Substitutions in a minibinder against a cyanobacterial recombinase domain

The target was a resolvase/invertase-type recombinase catalytic domain-containing protein from Cyanophyceae: MNLLDLSESAINKLVAEGHINCIQSNPNAKRVFSEEEIQEFKQNSNVYRSLKKQKVIVYLRCSTQEQERQVRRKVESYCKQNNFKATIVSELDRGQQETSRESYKFAINYIFEQTGIAGLIYLGNTDDVTDLKQIFQSKKGSFVYNANEPLTIYDK

The starting binder was an 80-residue minibinder: NYLEKIKKKLKKEIKFLSKIIMKLFGIIVKVSDEYADAEGEDAEKLMEIIDKLWDIRWDFQDEKHKVEKALKKVEELINN

The site on the target comprised a charged helical face running from Q65 to K80, a strand from K85 to L92, the loop after it, and a helix bearing E102, S103 and F106. The binder lay across it with two helices. All structures and effects on binding described here were computed, and none was measured. Each step altered the reference, meaning the best design up to that point, and was compared with it.

The W58A variant showed far poorer predicted binding. On the binder's second helix, W58 had packed against target Q65, E68, S90, E91 and L92 and hydrogen-bonded to that glutamate. Alanine only grazed Q65, so the broad indole ring probably served as an anchor between the target's helix and strand.

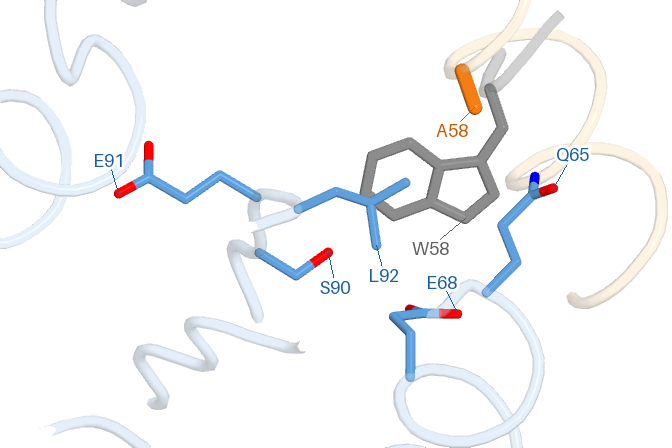
W58A is shown with the old side chain in gray, the new one in orange, and target Q65, E68, S90, E91 and L92 in blue. The close-ups each come from a single predicted structure, whose polar contacts are dashed; the description keeps to bonds found in a majority of the models.

The predicted affinity conferred by I50D with D55Q trailed that of the reference. Both lay on the second helix. D50 formed a salt bridge with target R72 but sat near the like-charged E76, while Q55 traded a salt bridge with target R69 for a hydrogen bond to Q65. Binder S32 and M47 also lost contact with E76. Either substitution could have been responsible.

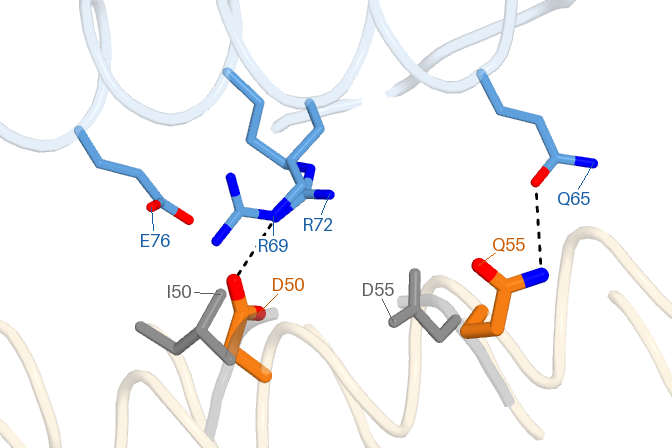
I50D and D55Q are shown with target Q65, R69, R72 and E76.

Upon Y35L and A43L, the complex was predicted to form less readily. At the end of the first helix, Y35 had packed on target E76 and K80. Leucine kept the backbone hydrogen bond to K80 but stopped packing against it, and position 43 remained marginal. Binder S32 and M47 again lost E76. Thinner packing may explain the result, although the substitutions were not separated.

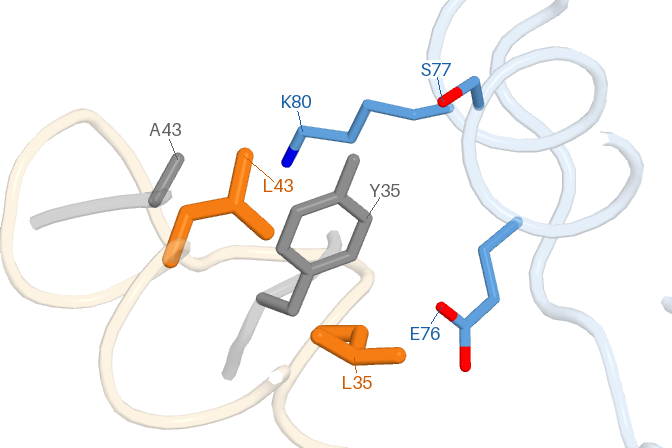
Y35L and A43L are shown with target E76, S77 and K80.

D37H left the modelled stability of the complex about the same. Binder D37 had hydrogen-bonded to target S7 and paired with K53, whereas histidine merely brushed K53 and K80. These polar contacts at the helix tip appeared dispensable.

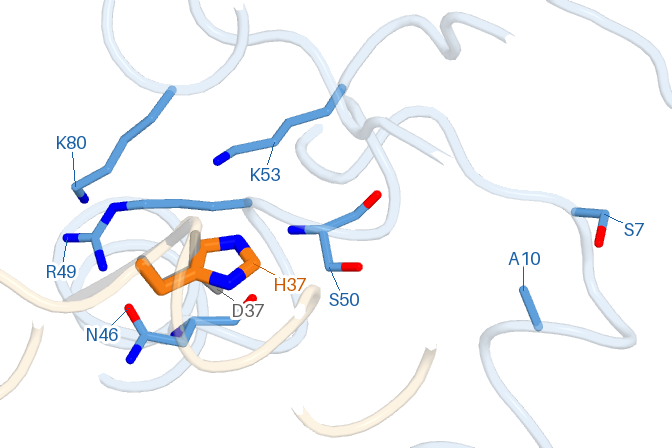
D37H is shown with target residues including S7, K53 and K80.

The E34K variant showed essentially unchanged predicted binding. On the first helix, E34 had only skimmed target S7, E8 and S9, and lysine found no lasting partner. The charge reversal probably had little to disturb.

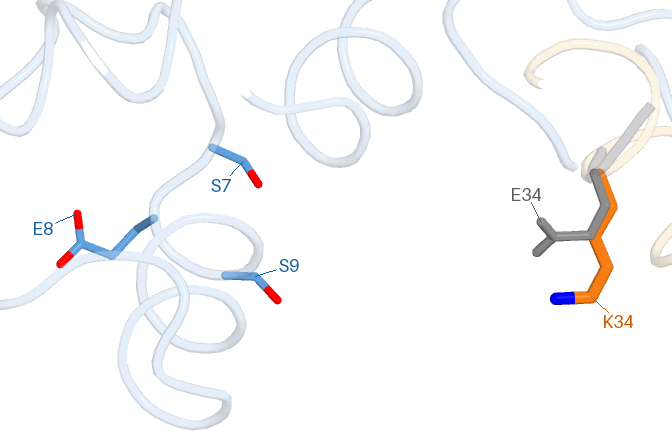
E34K is shown with target S7, E8 and S9.

The computed affinity with W54Y fell below that of the reference. One turn from binder W58, W54 had packed on target R72 and S90. Tyrosine retained only R72, and W58 also lost S90. New contacts arose elsewhere, but the smaller ring seemed less able to span helix and strand.

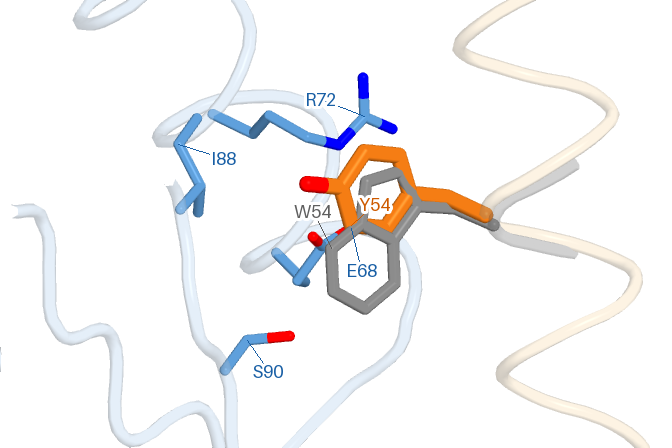
W54Y is shown with target E68, R72, I88 and S90.

Upon E48K, the modelled complex formed about as readily. Both side chains made only glancing contact with target R73 from the second helix, which suggested that they lay too far out for their charge to matter.

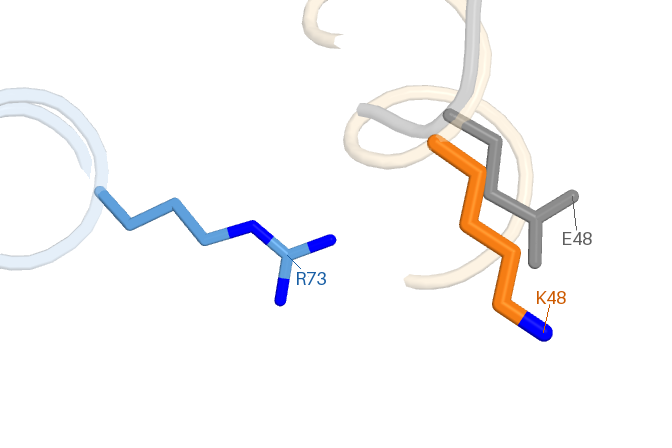
E48K is shown with target R73.

H65Y had no clear effect on the predicted stability of the complex. Like the binder's histidine, tyrosine packed on R94 in the target loop, and it added a hydrogen bond to Q97. An exposed bond competes with water, which may be why it brought no benefit.

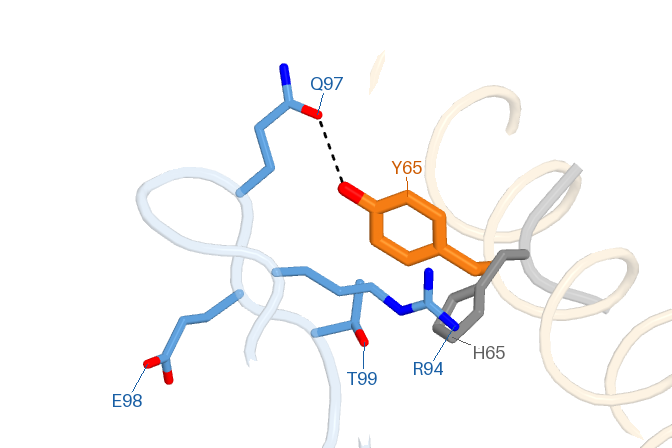
H65Y is shown with target R94, Q97, E98 and T99.

The I50Y variant was predicted to bind about as well as the reference. Tyrosine packed on target R72 and E76, which isoleucine had scarcely reached, and hydrogen-bonded to E76. Binder M47 meanwhile lost its packing on target R73, possibly offsetting the gains.

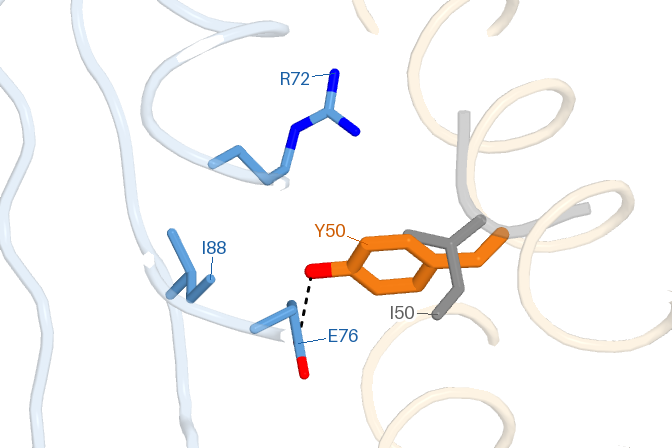
I50Y is shown with target R72, E76 and I88.

The predicted affinity conferred by F25L exceeded that of the reference, and this variant became the new reference. In the first helix, F25 had packed on target V89 and F106, whereas leucine packed on E102, S103 and F106. Binder I21 and M22 gained packing on target E102, and V29 on F106, though A36 lost a backbone bond to K80. The smaller side chain plausibly let the two helices settle together.

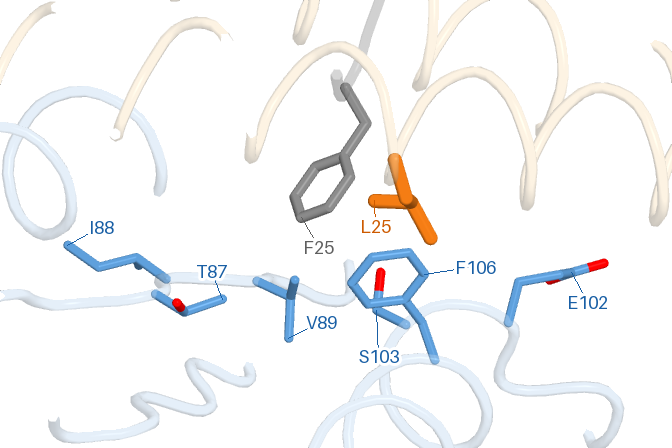
F25L is shown with target residues including V89, E102, S103 and F106.

Upon Q61M and K64E, the complex was expected to form less readily. On the second helix, M61 gave up glutamine's hydrogen bond to the target L92 backbone, instead packing on E91 and bonding through its own backbone to R94. K64 had engaged target S100 and E102, but glutamate held neither. Binder S18, I21 and L25 also lost E102. Reversing the charge beside that acid was a plausible cause, though it was not tested alone.

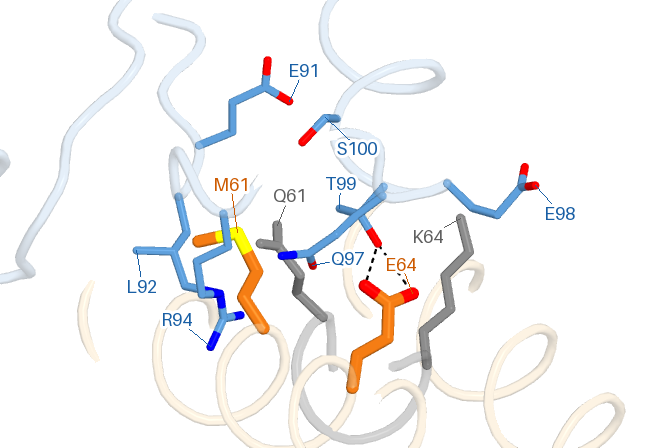
Q61M and K64E are shown with target residues including E91, L92, R94 and S100.

E68F left the computed stability of the complex largely unchanged. Binder E68, farther along the second helix, had sat near the like-charged target E98. Phenylalanine removed that apparently minor repulsion but made no steady contact.

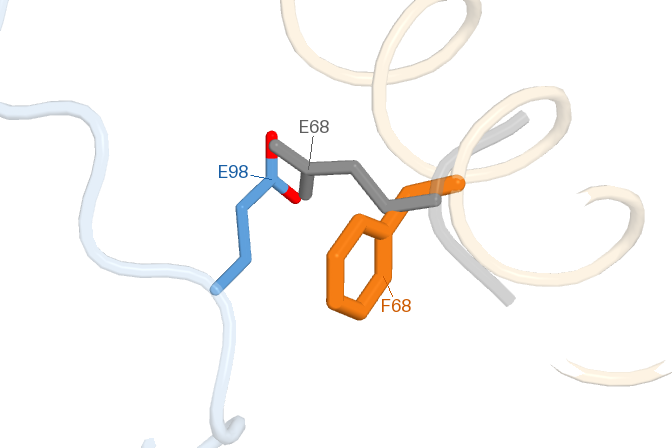
E68F is shown with target E98.

The variant with I21W and A38V showed similar predicted binding. W21 packed on target E102 as isoleucine had, and V38, in the binder's loop, kept the backbone hydrogen bond to target K80. Neither larger side chain found a new partner, and the mixed shifts elsewhere brought no net advantage.

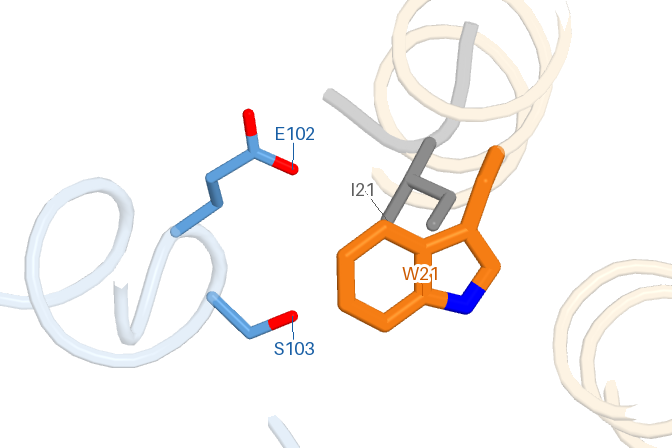
I21W is shown with target E102 and S103.

The expected affinity with D51Q and K64R trailed that of the reference. Binder D51 had formed salt bridges with target R72 and R73, and neutral glutamine kept only the packing on R69. R64 preserved the salt bridge to target E102 but lost the bond to S100. Removing an acid from the arginine cluster seemed the likelier cost, though both may have contributed.

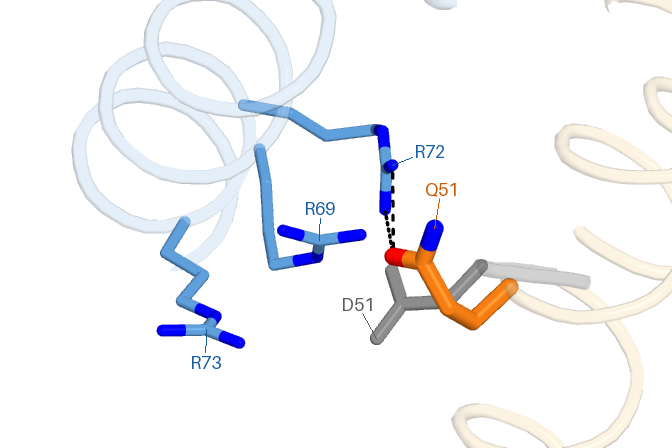
D51Q is shown with target R69, R72 and R73.

Upon M47E and W58H, the modelled complex formed far less readily. Binder M47 had packed on target R73 and E76, and glutamate replaced that packing with a like charge near E76. H58 still reached target Q65, E68 and L92 but lost S90 and E91. This agreed with the result for alanine at 58, although the share due to M47E remained unknown.

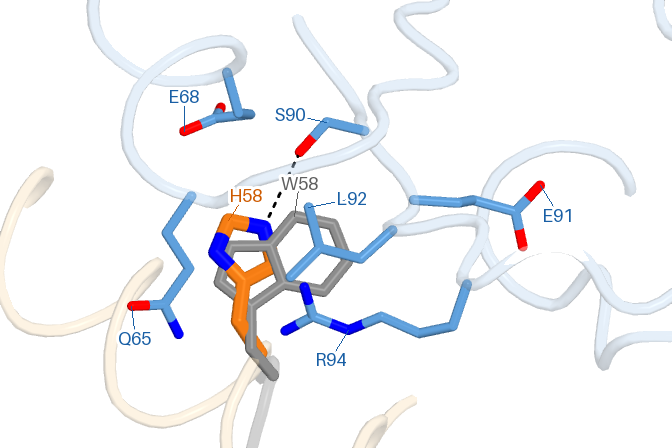
W58H is shown with target Q65, E68, S90, E91, L92 and R94.

L25Y with M47F was predicted to destabilize the complex greatly. Y25 hydrogen-bonded to target S103 and the S90 backbone, and its packing shifted from E102 to V89. Binder I21 lost target E102, and V29 lost T87 and Y110. F47 kept methionine's partners. An aromatic ring at 25 may again have hindered the first helix from settling, but a poor fit at 47 could not be excluded.

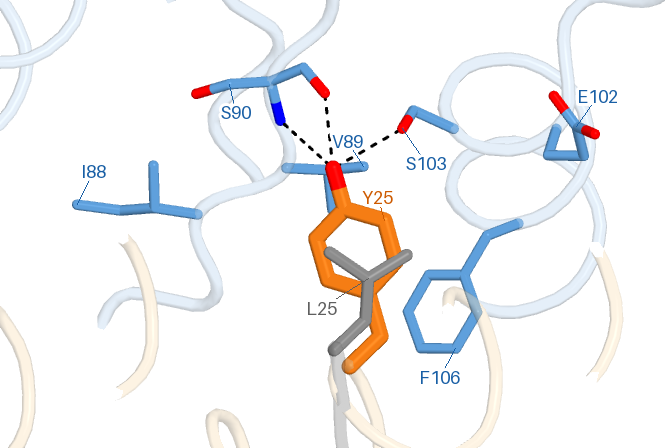
L25Y is shown with target I88, V89, S90, E102, S103 and F106.

The variant with S32Q and A36S showed better predicted binding and became the reference. On the first helix, S32 had only grazed target E76, whereas the longer glutamine packed on I88 and hydrogen-bonded to its backbone. S36 kept alanine's backbone bond to target K53 and restored the one to K80. Either or both could have helped by securing this end of the helix.

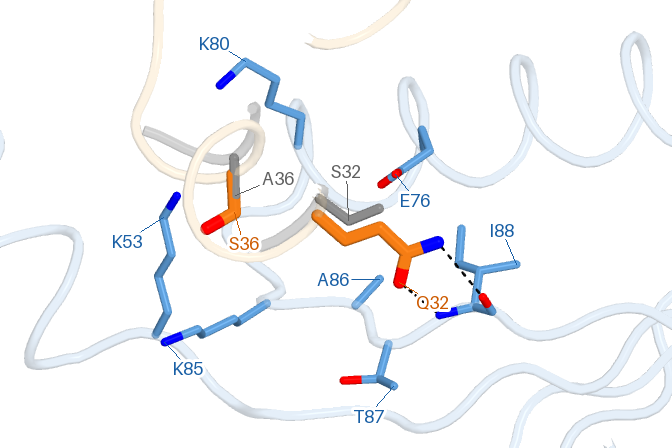
S32Q and A36S are shown with target residues including K53, E76, K80 and I88.

The best design overall carried F25L, S32Q and A36S, had a confidently modelled interface, and was predicted to bind far better than the start: NYLEKIKKKLKKEIKFLSKIIMKLLGIIVKVQDEYSDAEGEDAEKLMEIIDKLWDIRWDFQDEKHKVEKALKKVEELINN

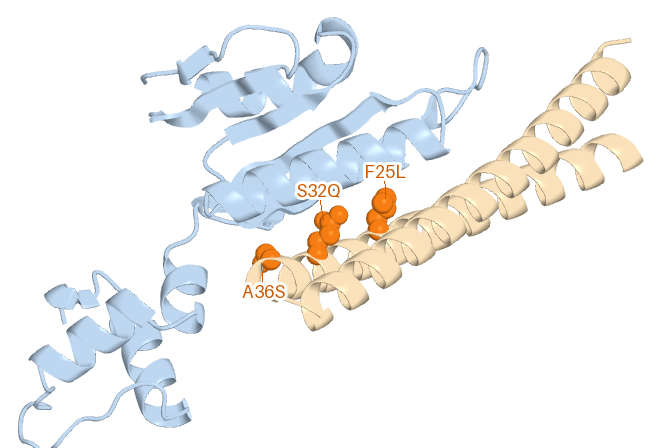
The final complex is shown with the target in pale blue, the binder in pale orange, and the side chains that differ from the start as orange spheres.

Taken together, the predictions favored tryptophans at binder positions 54 and 58, spanning the target's charged helix and strand, and leucine at 25 against target F106. With less certainty, because they changed in pairs, they favored glutamine at 32 with serine at 36, tyrosine at 35, methionine at 47, acids at 51 and 55 facing the target's arginines, and glutamine at 61 with lysine at 64 near target L92 and E102.

The predictions argued against smaller side chains at 54 or 58 and, more tentatively, against aromatic rings at 25 or acids close to target E76 and E102. Binder positions 34, 37, 48, 65 and 68 tolerated the substitutions tried but gained nothing from them.